Student: What is the target?

Tutor: Translation initiation factor 1A from Thermoproteaceae, or possibly one domain of it. The site spans strands, neighboring loops and a helix near the C-terminus.

Student: The target sequence is: MARLRIINFYRSAYCSAMSEFRLPGEGEILGKVIEMLGDGRFKVICADGQIRVARLPGRLRRRLWLKAGDYVIVALWDFDREKGDIVHKYEKRDVEELKRRGFAEAIEALDSYA

The starting binder, a nanobody, is: EVKLVESGGGLVQPGGSLRLSCAASGSVSSILAMGWYRQTPGKQRDLVADIAKWGIIFYGDSVKGRFTISRDNTKNTVYLQMNSLKPEDTAVYYCYGRVLGGVLYWGQGTQVTVSS

Co-folded model of the target and the binder:
């Protein structure tokens, strides 16, 4: 019991300091894919309430397969915040951790989009 | 429905400061971002600042570095601190709230006048 608590505390403090779980950072926002538009472009409902057309950059197009309902991080363009690049996809197993990291209400909001 | 009430407008000399407030009521849990647009007579509306519930802040180019938007989640209120005001900042400032899907709710506007 005490040994497990020490290990979990150490891992928690270590993970927090290194930010190992991918969260949206500066200029980034959580979204949910709502439509595939073709040619690497996707319609995404984002946690600030906006719907954006986001592109999947070439370096990721060979590694990420997106479909409607996937949760993603969108990096917004500096000079056009209505557009962005998809930079991360959350796998289904990661969504519970994303909720624990403070995004439960954001996910509920995104899920309410019909 | 969402109701927004702005306050804090007025007359100020160039170089001065004002702080605008926008209090949200009603279905406040549905609001994902709040912000300010401004309307100068004869011109298109300008985005002034936008703050998302989960972290993203944007400023219009003409106010970047002079204006600061902030949010008090316990009061469902956003503030716009306007420093180094110029005559060109004279406008009606409208608070807005954005809900999922891009739908905007608007306040009634508050006049800001920057004149000597």
């Amino acid at each position: 019991m005490a040994r497990l608590r020490i290990i979990n505390f150490y891992r928690s403090a270590y993970c927090s300091a290194m930010s190992e779980f991918r969260l949206p950072g500066e200029g980034e926002i959580l979204g949910k894919v709502i439509e595939m538009l073709g040619d690497g472009r996707f319609k995404v409902i984002c946690a600030d309430g906006q719907i954006r057309v986001a592109r999947l950059p070439g370096r990721l197009r060979r590694r990420l397969w997106l479909k409607a309902g996937d949760y993603v991080i969108v990096a917004l363009w500096d000079f056009d915040r209505e557009k962005g690049d998809i930079v991360h996809k959350y796998e289904k197993r990661d969504v519970e951790e994303l909720k624990r990291r403070g995004f439960a209400e954001a996910i509920e909001a995104l899920d309410s989009y019909a | 429905e969402v109701k927004l009430v702005e306050s804090g407008g007025g007359l100020v000399q160039p170089g001065g400061s004002l702080r605008l407030s926008c209090a949200a009521s009603g279905s406040v849990s549905s609001i994902l971002a709040m912000g300010w647009y401004r309307q100068t007579p004869g011109k298109q509306r300008d985005l002034v600042a936008d703050i998302a519930k989960w972290g993203i802040i944007f400023y219009g180019d003409s106010v970047k570095g002079r204006f600061t938007i902030s949010r008090d989640n316990t009061k469902n209120t956003v503030y716009l601190q306007m420093n180094s005001l110029k005559p060109e900042d004279t406008a009606v400032y409208y608070c807005y709230g954005r809900v999922l899907g891009g739908v905007l709710y608007w306040g009634q506007g508050t006049q800001v006048t920057v004149s000597s």

How are variants judged?

Tutor: Each is compared with the incumbent, the best design so far. All structures and binding effects are computed from modelled interfaces rather than measured. Numbering is sequential along each chain, with no antibody scheme.

Student: What about L32P in CDR1 with R98K in CDR3? Leu32 rests on target Ala47, Asp48 and Gly49, while Arg98 touches Gln50, salt-bridges to Asp48 and hydrogen-bonds to its backbone.

Tutor: The pair ranks worse. Pro32 loses Ala47, and Lys98 hydrogen-bonds to Gln50 but gives up both bonds to Asp48. Arginine's branched tip may matter, though proline could share the blame.

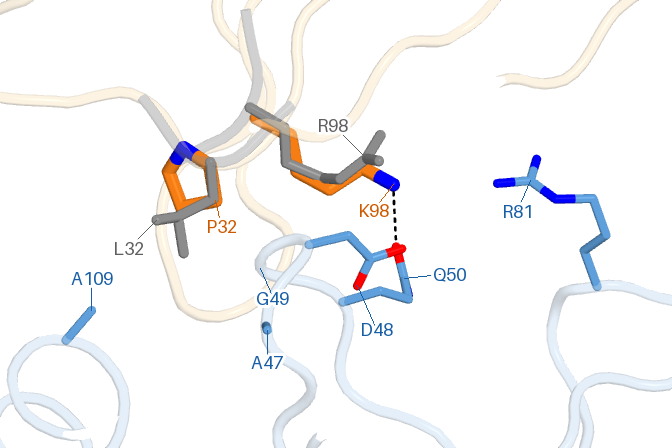
L32P and R98K near target Ala47, Asp48 and Gln50, with old side chains gray, new ones orange and target residues blue. The close-ups each come from a single predicted structure, whose polar contacts are dashed; only those that persist from model to model count as bonds in the text.

Student: And G101Y? This CDR3 glycine makes a backbone-to-backbone hydrogen bond with target Gly49.

Tutor: It is strongly disfavored by the calculation, and no reliable pose emerges. The close backbone approach probably leaves little room for a ring.

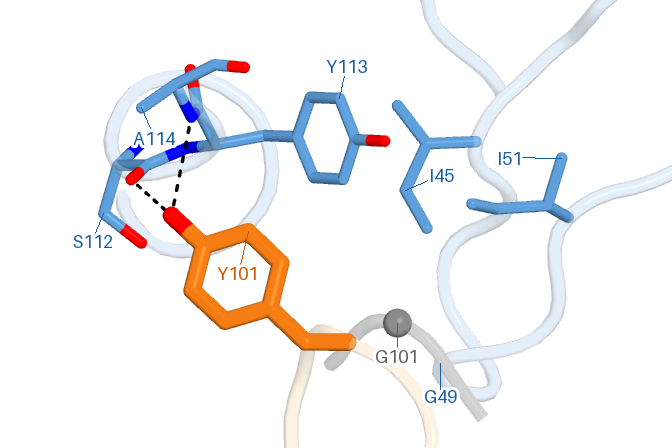
G101Y near target Ile45, Gly49 and Tyr113.

Student: Take I56Y with G102S. Ile56, in CDR2, contacts target Glu28, Ile29 and Leu76; Gly102 pairs its backbone with Gly49.

Tutor: The modelled interaction gets stronger, making this the incumbent. Tyr56 meets target Gly27 and Leu76 and hydrogen-bonds to Arg81. Ser102 keeps the pairing and adds a bond to Ile51's backbone. Either may offset the lost salt bridge between binder Lys53 and target Glu105.

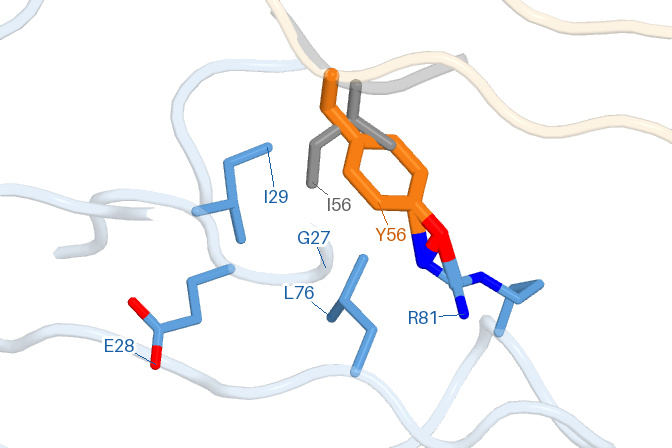
I56Y near target Gly27, Leu76 and Arg81.

Student: What does A33S do, where CDR1 leans on target Asp48?

Tutor: It ranks better and is carried forward. The contacts don't explain why: Ser33 only grazes Asp48, and binder Arg98 loses its bond to that residue's backbone.

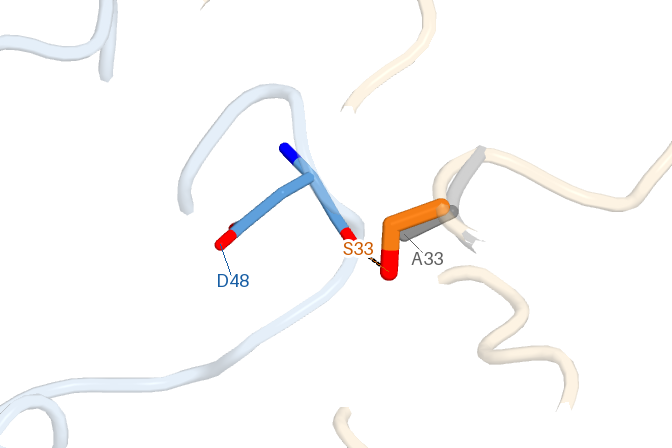
A33S beside target Asp48.

Student: How about F58E? This CDR2 phenylalanine lies against target Arg81.

Tutor: Predicted affinity is much lower. Glu58 still touches Arg81 but forms no salt bridge, and binder Tyr56 loses contacts with target Ile29 and Asp48. A ring probably suits arginine's flat face better, and nearby target Asp78 may repel glutamate.

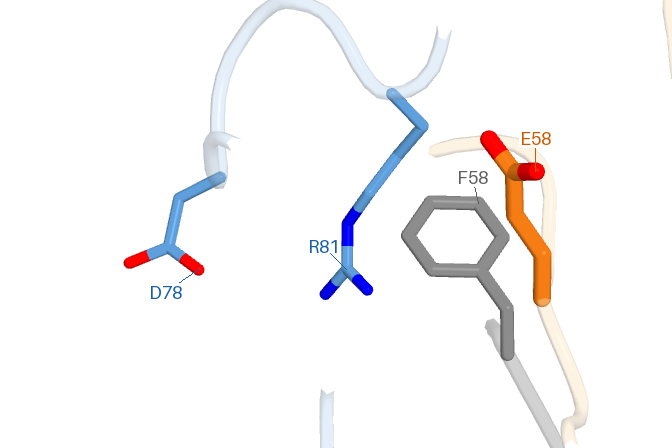
F58E near target Asp78 and Arg81.

Student: Consider S30K, A52P and L100I. Ser30 has no steady partner, Ala52 brushes target Ile29 and Asp48, and Leu100 sits against Ile45 and Tyr113.

Tutor: Together they are predicted to stabilize the complex, and all three stay. Lys30 has no steady partner either, Pro52 grazes Asp48, and Ile100 keeps leucine's contacts. Binder Leu32 trades target Ala47 for Ala109, while Tyr56 shifts onto Gly25 and Glu26. The loops may settle differently, but no single substitution can be credited.

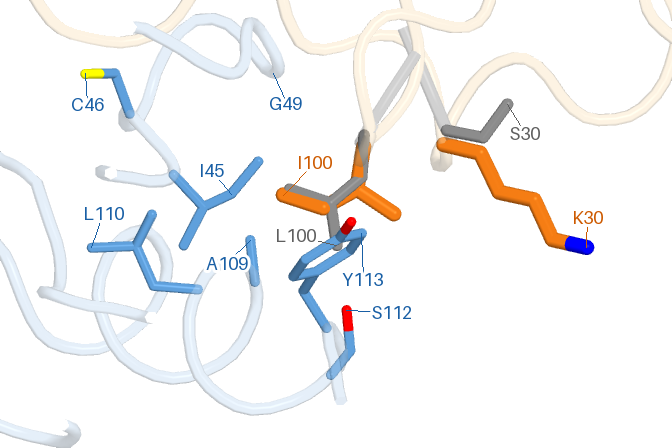
L100I and S30K, with target Ile45, Ala109 and Tyr113.

Student: What of S33A, Y56R and I100L? The present residues touch target Asp48, Gly25 and Glu26, and Ile45 and Tyr113, respectively.

Tutor: This variant ranks worse. Leu100 holds the same partners, but Ala33 only skims Asp48, and Arg56 hardly reaches Glu26 and Gly27. Looser packing may contribute; opposite charges evidently don't guarantee a salt bridge.

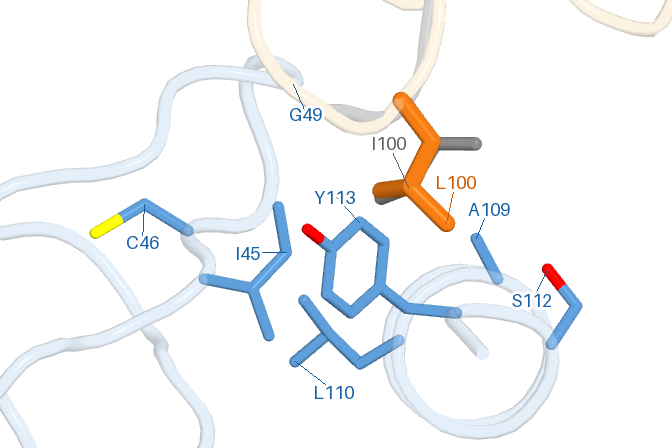
I100L near target Ile45 and Tyr113.

Student: And S33M, V99T and G101D? Ser33 contacts target Asp48, Val99 brushes Gly49, and Gly101 bonds to Gly49's backbone.

Tutor: The calculation heavily disfavors them and yields no trustworthy pose. Replacing Gly101 is a plausible cause, given the tyrosine result, but it isn't isolated here.

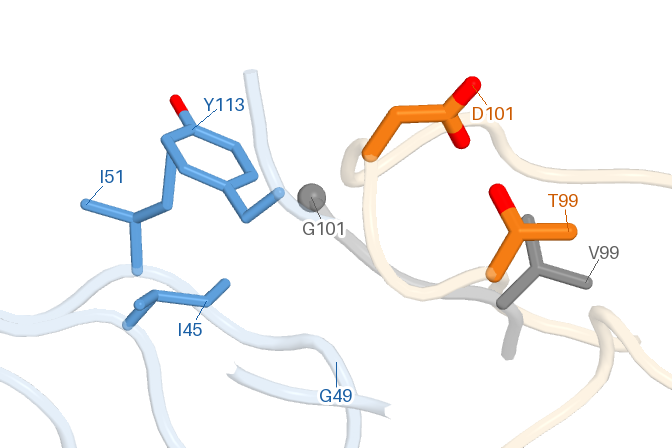
G101D and V99T near target Ile45, Gly49 and Ile51.

Student: Suppose we make S33P, R98Y and I100V. Ser33 touches target Asp48, Arg98 bonds to Asp48 and Gln50, and Ile100 contacts Ile45 and Tyr113.

Tutor: That ranks far worse, with the binding mode left uncertain. Tyrosine cannot supply the salt bridge, valine is shorter, and proline may distort CDR1; any could contribute.

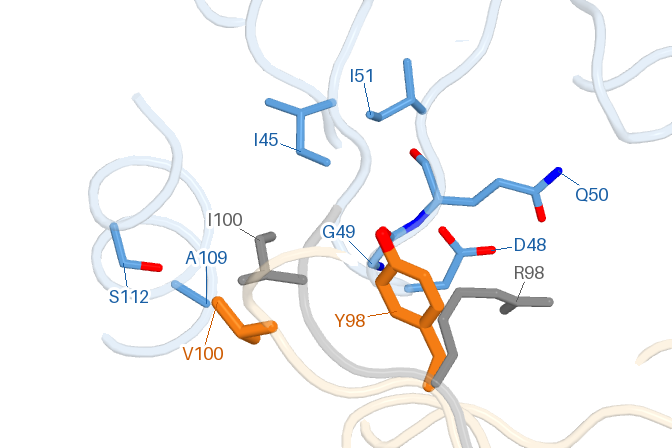
R98Y and I100V, laid onto the incumbent's pose, near target Ile45, Asp48 and Gln50.

Student: What about Y56I with I100L? Tyr56 rests on target Gly25 and Glu26, and Ile100 on Ile45 and Tyr113.

Tutor: The modelled interaction gets weaker. Both replacements keep those partners, so their contacts don't explain it, though binder Arg98 loses its bond to target Asp48's backbone.

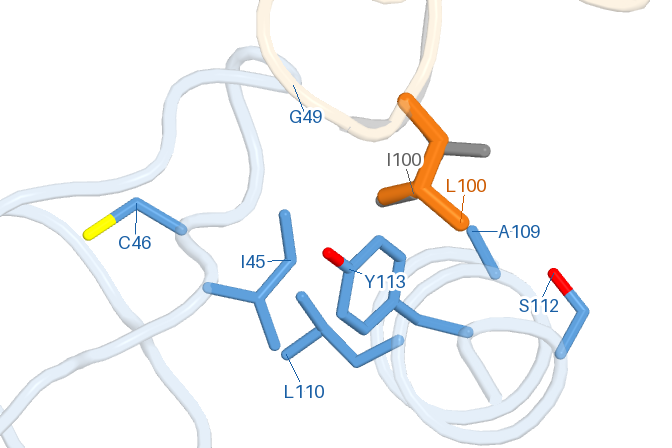
I100L beside target Ile45, Ala109 and Tyr113.

Student: How do L32H and I100F fare? Leu32 covers target Asp48, Gly49 and Ala109; Ile100 meets Ile45 and Tyr113.

Tutor: They are predicted to destabilize the complex greatly. His32 retains only Asp48, whereas Phe100 adds Ala47, Gly49, Ala109 and Leu110. Broader contact need not mean better fit: the ring may crowd the site, or histidine may poorly replace leucine's nonpolar surface.

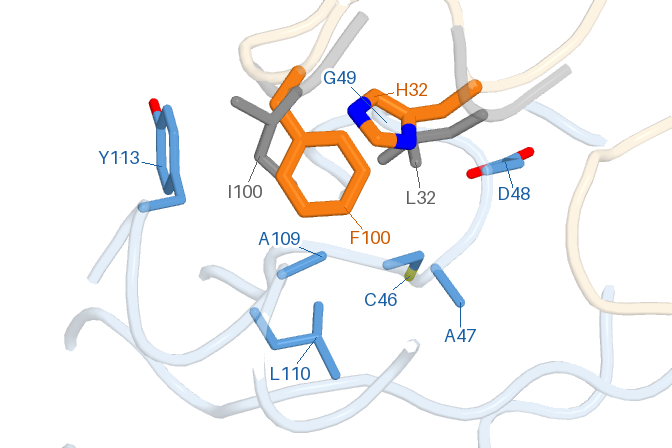
I100F and L32H near target Ala47, Asp48, Ala109 and Tyr113.

Student: And V99L, where valine just brushes target Gly49?

Tutor: The ranking is about level, so the incumbent stays. Leucine is equally peripheral, which probably explains the tolerance. Binder Arg98 loses its bond to Asp48's backbone here too, so that bond alone seems not to decide outcomes.

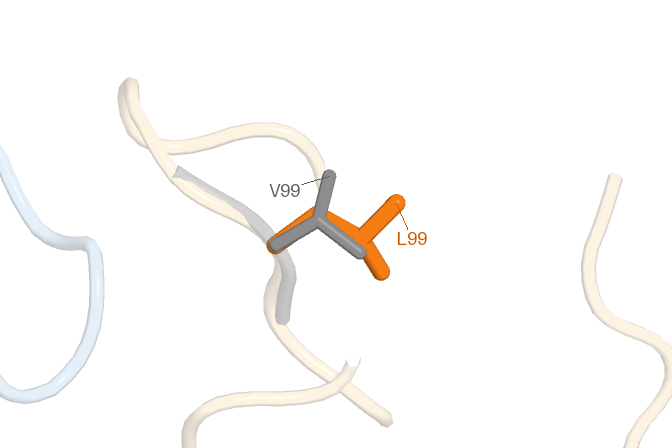
V99L, with no target residue close enough to be drawn.

Student: What happens with F58Y and I100L? Phe58 lies on target Arg81, and Ile100 on Ile45 and Tyr113.

Tutor: Predicted affinity is essentially unchanged, and neither is kept. Both preserve their contacts, consistent with an aromatic ring suiting position 58 and either aliphatic isomer suiting 100.

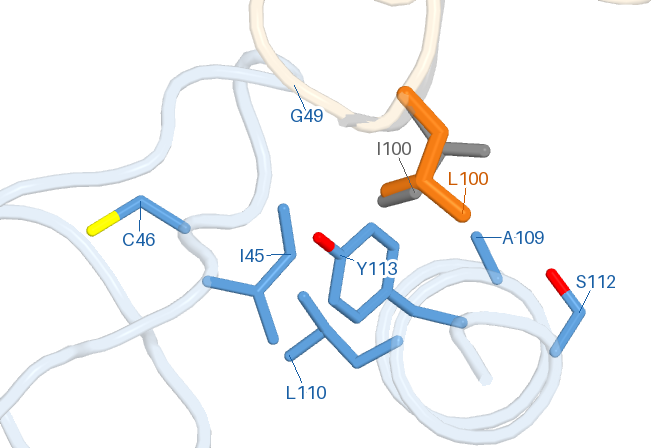
I100L against target Ile45, Leu110 and Tyr113.

Student: And S33A alone, with serine now resting on target Asp48?

Tutor: It ranks about the same, and serine remains. Ala33 only grazes Asp48. Serine's earlier advantage apparently depends on the surrounding design.

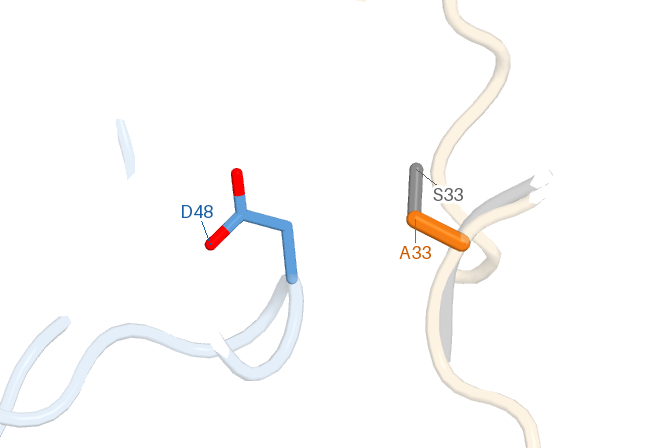
S33A next to target Asp48.

Student: What about Y56F, at the contact with target Gly25 and Glu26?

Tutor: The modelled interaction hardly changes, so tyrosine stays. Phe56 keeps both partners, suggesting the hydroxyl adds little in this pose.

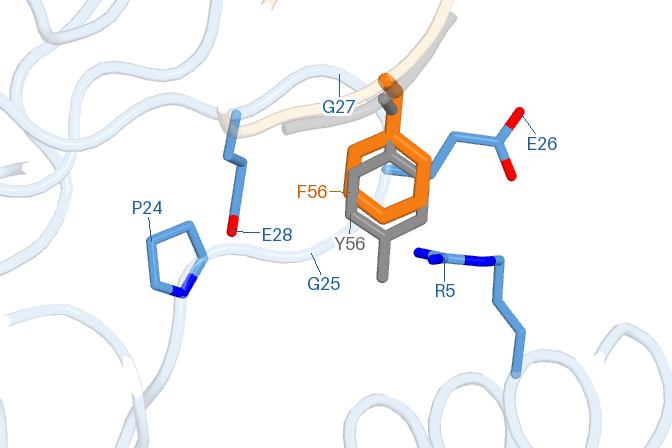
Y56F near target Gly25, Glu26 and Gly27.

Student: Take Y56K, R98V and S102W. Tyr56 touches target Gly25 and Glu26, Arg98 holds Asp48 and Gln50, and Ser102 bonds to the backbones of Gly49 and Ile51.

Tutor: Predicted affinity is far lower, and the model finds no dependable placement. Valine cannot make the salt bridge and tryptophan may obstruct the backbone pairing, but the effects can't be separated.

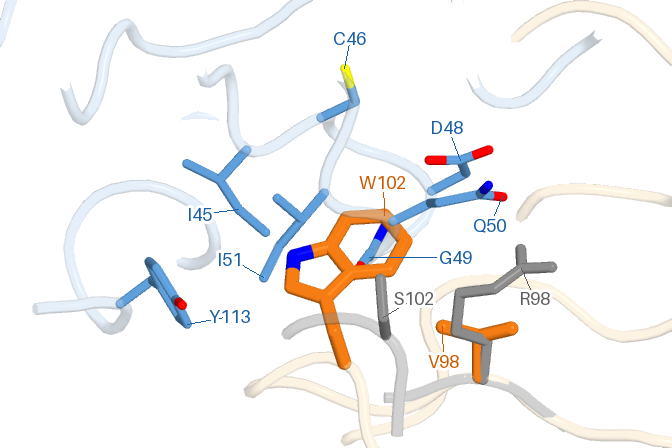
S102W and R98V, laid onto the incumbent's pose, near target Asp48, Gly49 and Ile51.

Student: How about I100W with S102L? Ile100 meets target Ile45 and Tyr113, and Ser102 bonds to Gly49 and Ile51.

Tutor: The pair is strongly disfavored by the calculation, with no convincing pose. Both add bulk where CDR3 lies close to the target, so crowding is plausible.

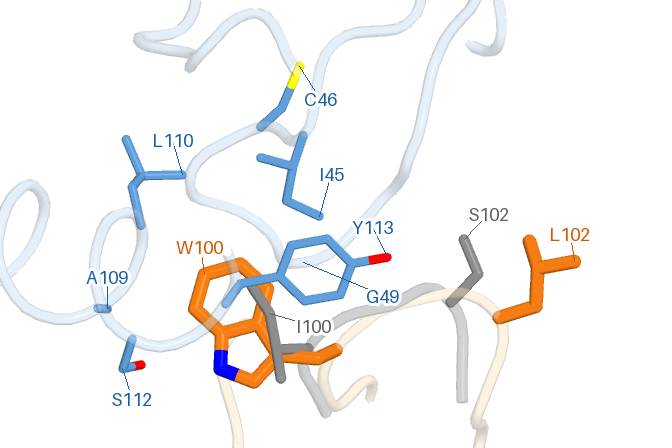
I100W and S102L near target Ile45, Gly49 and Tyr113.

Student: And Y56S with I100L? Tyr56 contacts target Gly25 and Glu26; Ile100 contacts Ile45 and Tyr113.

Tutor: It ranks about even, leaving the incumbent in place. Ser56 hydrogen-bonds to target Gly27's backbone, perhaps compensating for the ring, and Leu100 adds Ala109.

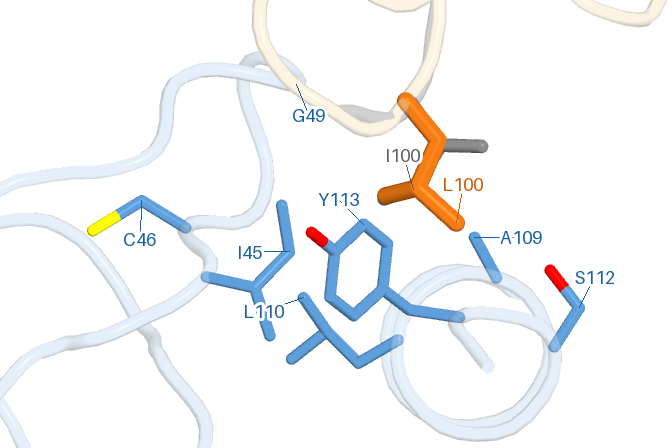
I100L among target Ile45, Ala109 and Tyr113.

Student: Which design comes out best?

Tutor: The one carrying S30K, A33S, A52P, I56Y, L100I and G102S. It ranks far better than the start, with a confidently predicted interface.

Its sequence is: EVKLVESGGGLVQPGGSLRLSCAASGSVSKILSMGWYRQTPGKQRDLVADIPKWGYIFYGDSVKGRFTISRDNTKNTVYLQMNSLKPEDTAVYYCYGRVIGSVLYWGQGTQVTVSS

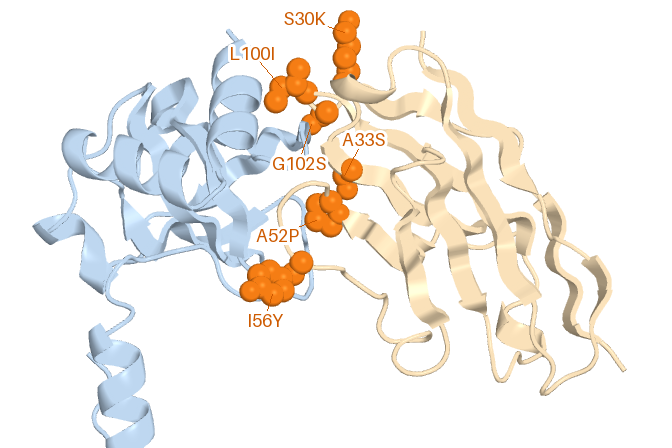
The final complex, with the target pale blue, the binder pale orange and side chains that differ from the start as orange spheres.

Student: So what does this target want from a binder?

Tutor: The predictions favor a close CDR3 fit: Arg98 against target Asp48 and Gln50, Gly101 and a small residue such as Ser102 pairing with Gly49's backbone, and isoleucine or leucine at 100 against Ile45 and Tyr113. They also favor an aromatic residue at 58 facing target Arg81. Binder Leu32 and Trp54 pack near target Ala109, although leucine is never changed alone and tryptophan is untested. Position 56 accepts tyrosine, phenylalanine or, alongside Leu100, serine, and small residues suit 33.

The predictions argue against glutamate at 58 and tyrosine at 101. Less certainly, since these come in combinations, they argue against other replacements of Gly101, losing Arg98, bulky residues at 100 or 102, and isoleucine or positive charge at 56.